Side-chain swaps in an antibody against an Actinoplanes DNA-binding protein

The target was an excisionase-family DNA binding domain-containing protein from Actinoplanes.

Target sequence: MLCMTQVPPQETASKPELLTAKEAGEALGGVSDETVNRWARDGRIACITLPSGQRRFRREVIDAILAGNTAA

Starting antibody Fv, heavy (HC) and light (LC) chains each numbered sequentially: VH: QVQLVQSGAEVKKPGSSVKVSCKTSGGTISNMYINWVRQAPGQGPEWMGRVLLGYGETNYAQKFQGRITITADKSTSTAYMELSSLTSEDTAIYYCARLPSGLFGYGFDYWGQGTLVTVSS VL: QSVLTQPPSASGTPGQRVTISCSGSSSNIGSSEVNWYQHLPGTAPKLLMSSNNIRASGVPARFSGSKSGTSASLAISGLRSEDEADYYCASWDDSLDSWVFGGGTKLTVL

Backbone model:
Amino acid sequence: MLCMTQVPPQETASKPELLTAKEAGEALGGVSDETVNRWARDGRIACITLPSGQRRFRREVIDAILAGNTAA
Amino acid sequence: QVQLVQSGAEVKKPGSSVKVSCKTSGGTISNMYINWVRQAPGQGPEWMGRVLLGYGETNYAQKFQGRITITADKSTSTAYMELSSLTSEDTAIYYCARLPSGLFGYGFDYWGQGTLVTVSS
Amino acid sequence: QSVLTQPPSASGTPGQRVTISCSGSSSNIGSSEVNWYQHLPGTAPKLLMSSNNIRASGVPARFSGSKSGTSASLAISGLRSEDEADYYCASWDDSLDSWVFGGGTKLTVL
């Protein structure tokens, strides 16, 4: 079986609802995680802070930002 | 249309606390930060902190740590800012302001009308 | 003391171009973007410029902004009497982990 997109348990993972800063930056078109975290600090991107102190970004928020950028 | 309406003016004694409300209408509350900014006479504005309205997560300016509590009531779309241990230096107009998520046009785009808090003995 | 430094006043005549400066540091303007707010006493403040040079919705093109190093500037061309207001710059400060503002510039239109 080719490993392109069809391996159920590990091979075709659903997109996470909570993104790391790196994942959010990729979704925003290649923005670095350093930049995403700076935007989270000033409140430009809403985020949730885990007990570890690590930020998570809801896909809903990222999608809304992208929709607003194209609508504007 | 997004609108922020604040509670009325207050006169307080030193050592007491004040709690100012900011009711929001319009917009999506789960992605909205409500920020608190005050301006004392003859001074520039001063950021105090914020709350993520739908989730209650807060961040406070270092100067106010220990004296400030910002909360959110999701059911009424209302943010509250409570400042304790008041002194005359806390006399100011207190504003709430919205910071929406966005890469373009980010900033405090809608402000409440302001709440004058006077601290006098 | 305000973290960002602005001249306390500025003035011009109708039709003139005026510039309001804003001076900060590497921890704020030097590493972040600058917003500008217009404030008429007795009213709510109004977002005028974001991201250094992006006009907020409804703001006329005669308002423009720029940033260089640790300083920013707001320019108003074709000055009009309704431009008479207080103007504030703002930026995020990484060192203070806070929004910081200038002390404001009172613009008088003669």

All structures and binding effects here were computed, and none was measured.

Round 1 tried HC L52F, a large predicted regression from the starting design, which was the first template. In CDR-H2, HC Leu52 had rested against target Ala46. With phenylalanine the complex could not be modelled reliably, so any difficulty fitting the larger ring among these neighbours remained conjecture.

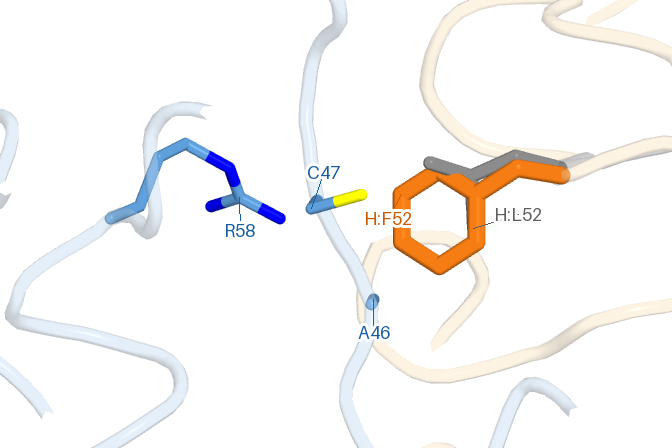
HC L52F laid onto the earlier pose near target Ala46, Cys47 and Arg58, with the old side chain gray, the new one orange and target residues blue. Dashes in these pictures mark polar contacts in a single prediction; only those that persist from model to model count as bonds in the text.

Round 2 combined HC Y33N, HC L99W and LC W99K, and the antibody was predicted to grip far more loosely. HC Tyr33 had covered target Gly43 and Ala46, HC Leu99 had touched Gly43, and LC Trp99 had lain against target Asp42 and hydrogen-bonded to its backbone. No dependable placement emerged, and no single swap could be blamed.

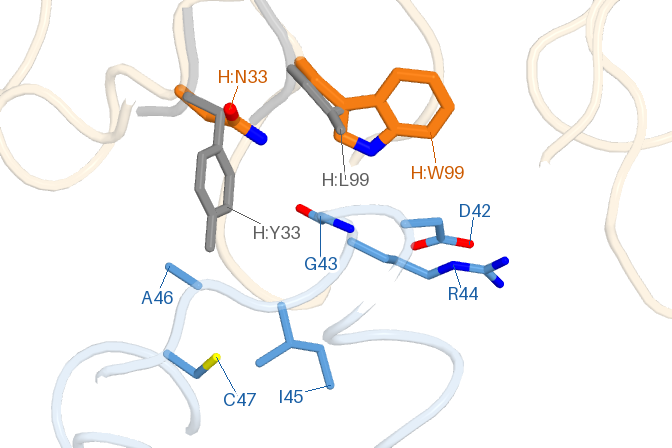
HC Y33N and L99W laid onto the earlier pose beside target Asp42 through Cys47.

In round 3, HC L99Q was a stronger predicted binder and became the template. Glutamine kept this CDR-H3 position's contact with target Gly43 and added a hydrogen bond to the target Asp42 backbone. Its amide probably suited the loop's exposed polar groups better than leucine did. Elsewhere, HC Asn31 reached target Val61, while hydrogen bonds from HC Ser30 to target Arg58 and from HC Arg50 to target Asp42 disappeared.

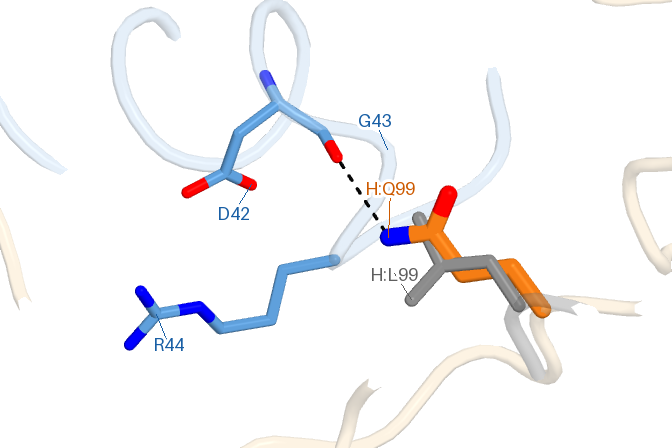
HC L99Q beside target Asp42, Gly43 and Arg44.

Round 4 brought HC I29F: essentially no change in predicted binding. Neither isoleucine nor phenylalanine at this CDR-H1 position touched the target consistently, which likely explained the indifference. The template kept isoleucine.

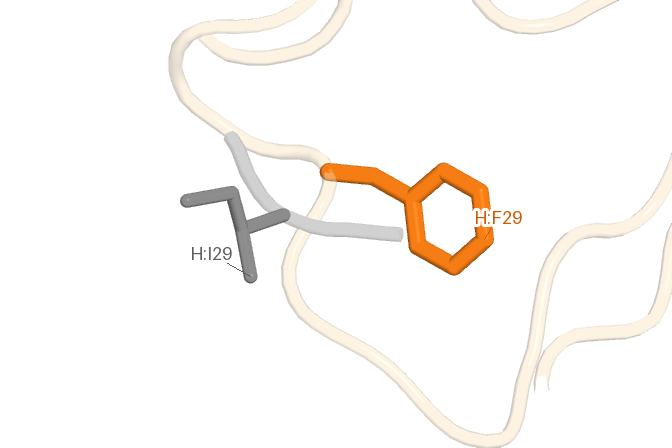
HC I29F, with no target residue close enough to be drawn.

For predicted binding, round 5's HC S101L was a long step backward. HC Ser101, in CDR-H3, had hydrogen-bonded to the target Ala46 backbone and touched target Ile65. Leucine has no hydroxyl to make that bond, and in this setting apparently gained too little in exchange. The variant's placement was uncertain.

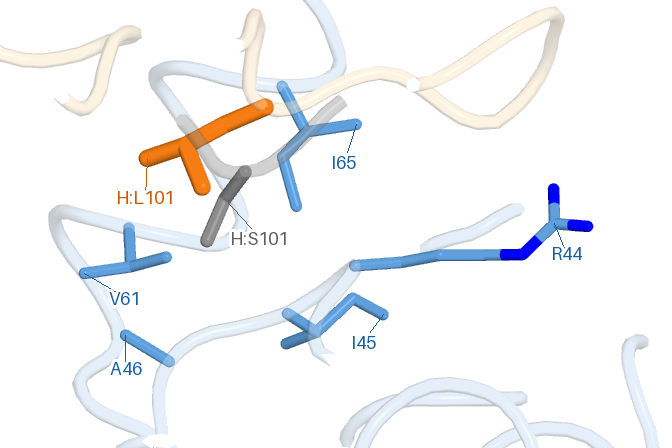
HC S101L near target Arg44, Ile45, Ala46, Val61 and Ile65.

Round 6 joined HC N31F, L52F and S101L, a predicted improvement that became the template. HC Asn31 had touched only target Val61, whereas Phe31 spread across target Glu60, Val61, Ala64 and Thr70. HC Leu52 had by now only grazed the target, whereas Phe52 met target Ala46 and Val61. HC Leu101 gave up serine's hydrogen bond but nestled among target Arg44, Ile45, Ala46, Ile65 and Thr70, bonding to Thr70 through its own backbone. HC Ile29 also reached target Asn69 and Thr70, and HC Glu57 formed a salt bridge with target Arg58.

Two of these swaps had fared badly alone on earlier templates. Together, the three hydrophobic side chains may have supported one another over the largely nonpolar patch between the target's loop and helix. N31F was never tested alone, so it could not be given the credit.

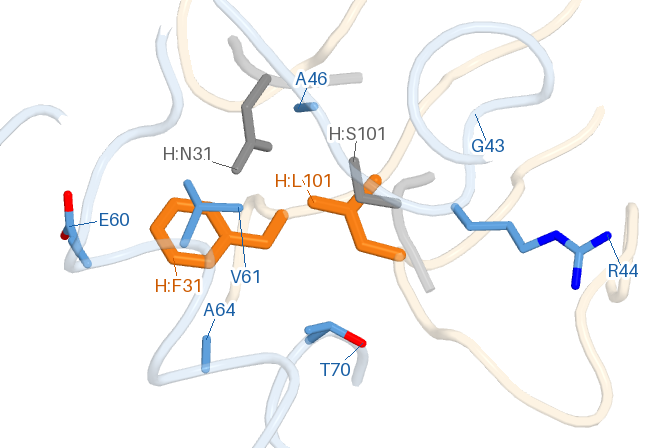
HC S101L and N31F among target Arg44, Ala46, Glu60, Val61, Ala64 and Thr70.

With HC I29F made again in round 7, the predicted grip was looser than the template's. HC Ile29 now lay against target Asn69, Thr70 and Ala71, and phenylalanine held none of them steadily. The swap had been neutral in round 4, presumably because there had then been no contact to lose.

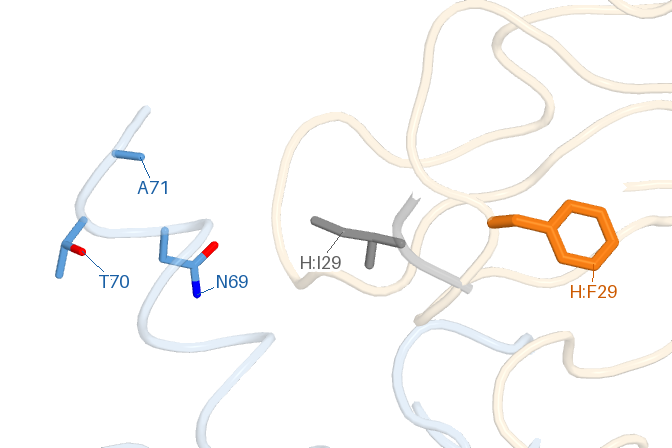
HC I29F near target Asn69, Thr70 and Ala71.

Round 8's variant, HC Q99G and L101P with LC D94N, was a much weaker predicted binder, and its pose moved. HC Gly99 lost glutamine's hold on target Asp42 and Gly43. HC Pro101 traded leucine's broad contacts for a backbone hydrogen bond with target Ala71. LC Asn94 hydrogen-bonded to target Arg41, which aspartate had only brushed. The new bonds seemingly could not repay the lost nonpolar contact.

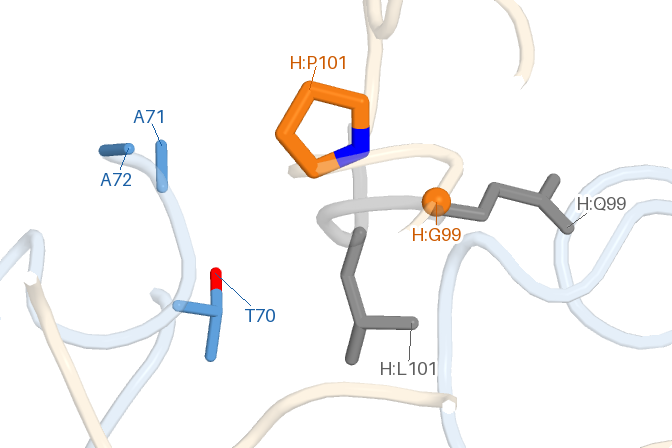
HC L101P and Q99G near target Thr70, Ala71 and Ala72, with the old binder laid onto the new pose.

Round 9 tested HC Y33L: a far worse predicted binder, with no trustworthy pose. In CDR-H1, HC Tyr33 had lain over target Gly43 and Ala46. Such small residues leave the backbone accessible, and a flat ring probably covered it better than a shorter, branched side chain could.

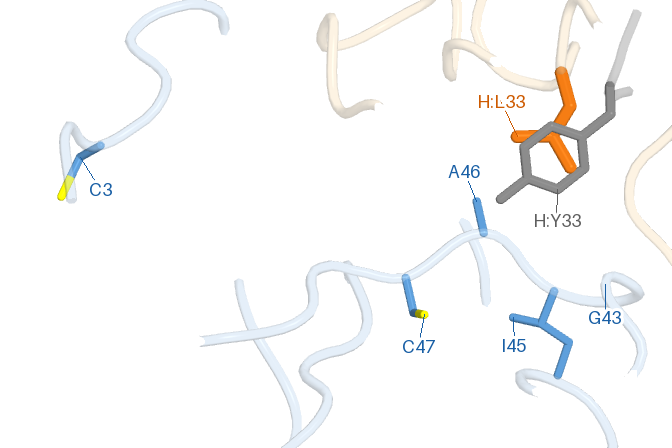
HC Y33L near target Gly43, Ile45, Ala46 and Cys47.

In round 10, HC R50K and L101P with LC D94E set predicted binding far back, leaving the pose unresolved. HC Arg50 had hydrogen-bonded to the backbones of target Ala40 and Arg41, a span lysine covers less readily despite its matching charge. Proline again removed the well-connected HC Leu101, while LC Asp94 had had little contact to lose. Their separate effects were unknown.

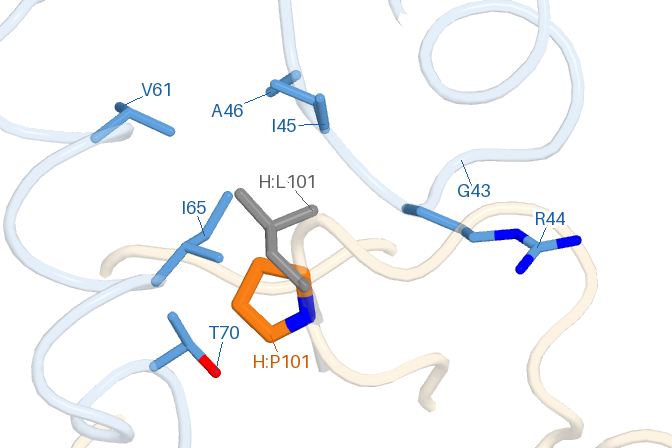
HC L101P laid onto the earlier pose among target Arg44, Ile45, Ala46, Ile65 and Thr70.

Round 11's HC N59V was a predicted regression from the template. Neither side chain at this CDR-H2 position made lasting contact with the target. HC Ile29 lost its touch on target Asn69, but the contacts offered no clear explanation.

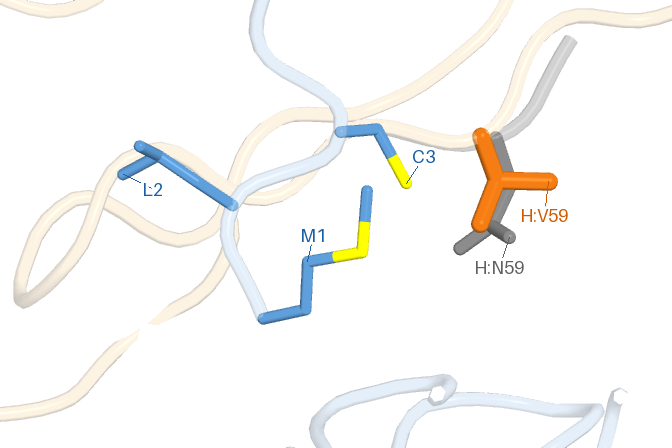
HC N59V near target Met1, Leu2 and Cys3.

Once round 12 introduced HC L101N, the expected grip was much looser. Asparagine hydrogen-bonded to the target Ala46 backbone, as serine once had, but gave up leucine's wider contacts, and HC Pro100 lost target Ala71. With HC Phe31 and Phe52 present, filling this site seemed to matter more than the hydrogen bond.

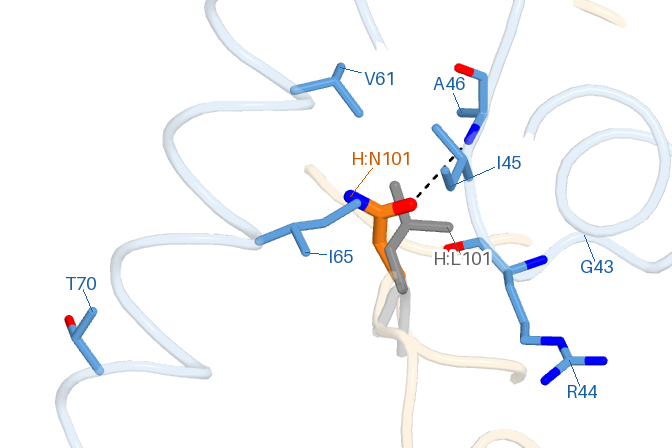
HC L101N among target Arg44, Ile45, Ala46, Ile65 and Thr70.

Round 13's variant, HC Y55F, G102P and L103G, was a far weaker predicted binder, in an altered pose. HC Phe55 stayed against target Arg58 but lacked tyrosine's hydroxyl for bonding to target Glu60. HC Pro102 gained nonpolar contacts but lost glycine's backbone hydrogen bond with target Arg44. HC Gly103 vacated leucine's place against target Trp39, Ile45 and Ile65. Any of these losses could have contributed.

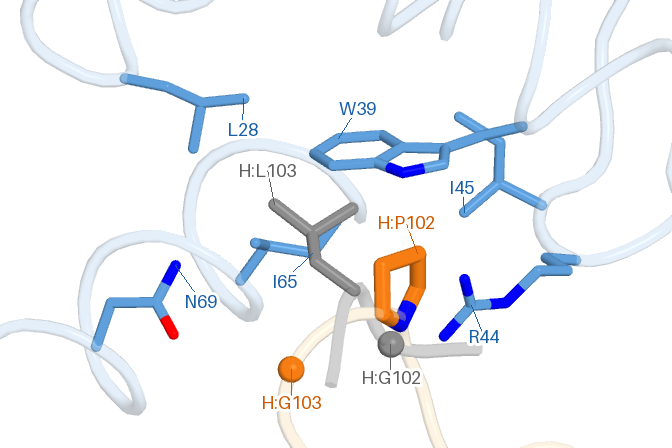
HC G102P and L103G near target Trp39, Arg44, Ile45, Ile65 and Asn69.

Round 14 paired HC I29L and P100G with LC W92F: much worse predicted binding. HC Leu29 lost isoleucine's contacts with target Asn69, Thr70 and Ala71, and HC Gly100 only skimmed Ala71, where proline had rested. LC Phe92 preserved tryptophan's contacts with target Arg41 and Asp42. This suggested that the cost lay in releasing the target's tail or loosening CDR-H3.

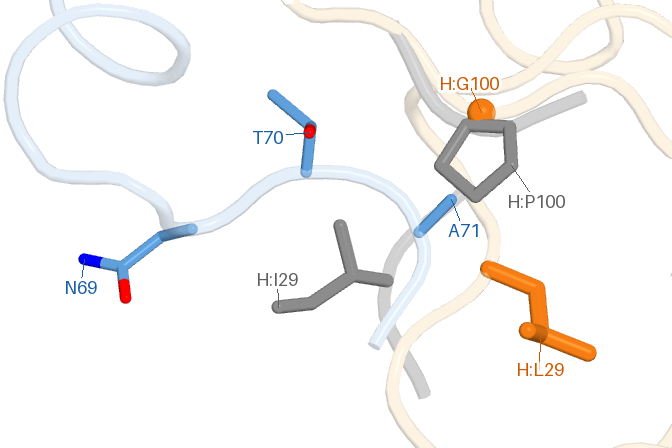
HC I29L and P100G near target Asn69, Thr70 and Ala71.

In predicted binding, round 15's HC Y33S, N59L and G102L were a big step backward, and the antibody shifted position. HC Ser33 kept only a trace of tyrosine's contact with target Gly43, and HC Leu59, like asparagine, made no steady contact. HC Leu102 touched target Trp39 and Arg44 but lost glycine's backbone bond. Losing the ring and that bond plausibly unsettled the fit.

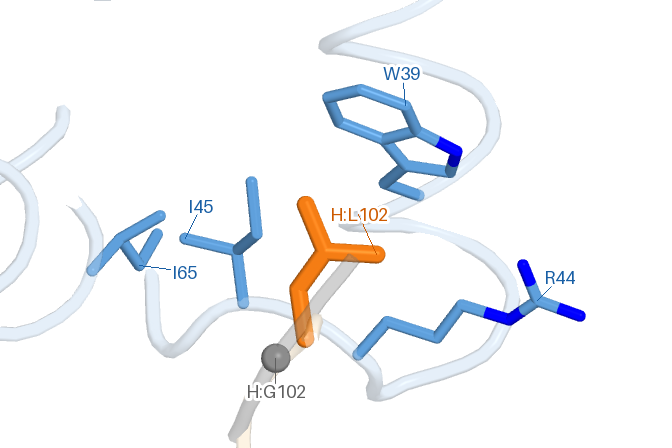
HC G102L near target Trp39, Arg44, Ile45 and Ile65.

The best design was the round 6 template, carrying HC N31F, L52F, L99Q and S101L. It had a confidently modelled interface and was predicted to bind far better than the start.

Final sequence: VH: QVQLVQSGAEVKKPGSSVKVSCKTSGGTISFMYINWVRQAPGQGPEWMGRVFLGYGETNYAQKFQGRITITADKSTSTAYMELSSLTSEDTAIYYCARQPLGLFGYGFDYWGQGTLVTVSS VL: QSVLTQPPSASGTPGQRVTISCSGSSSNIGSSEVNWYQHLPGTAPKLLMSSNNIRASGVPARFSGSKSGTSASLAISGLRSEDEADYYCASWDDSLDSWVFGGGTKLTVL

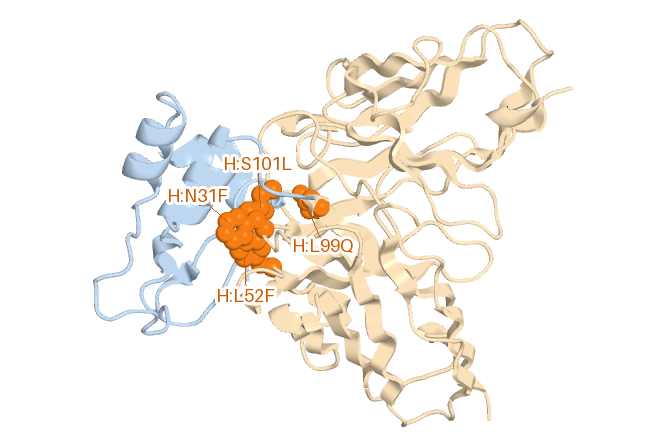
The final complex, target pale blue and antibody pale orange, with side chains that differ from the start as orange spheres.

The predictions favored hydrophobic coverage of target Ile45, Ala46, Val61, Ala64 and Ile65, supplied by HC Phe31, Phe52 and Leu101 as a set, alongside HC Leu103. They also favored a flat HC Tyr33 over target Gly43, an HC Gln99 amide at the target Asp42 backbone, and HC Ile29 and Pro100 against the target's tail. The best model retained backbone bonding by HC Arg50 and Gly102, LC Trp92 and Trp99 against target Asp42, and salt bridges from HC Glu57 to target Arg58 and LC Glu33 to target Arg44, though none was tested alone.

The predictions discouraged adding HC Phe52 or Leu101 singly, making position 101 polar once the set was assembled, and replacing HC Tyr33, Asn59 or an engaged Ile29. Proline at HC 101 and larger residues at HC 102 also fared poorly, though only in combination with other swaps.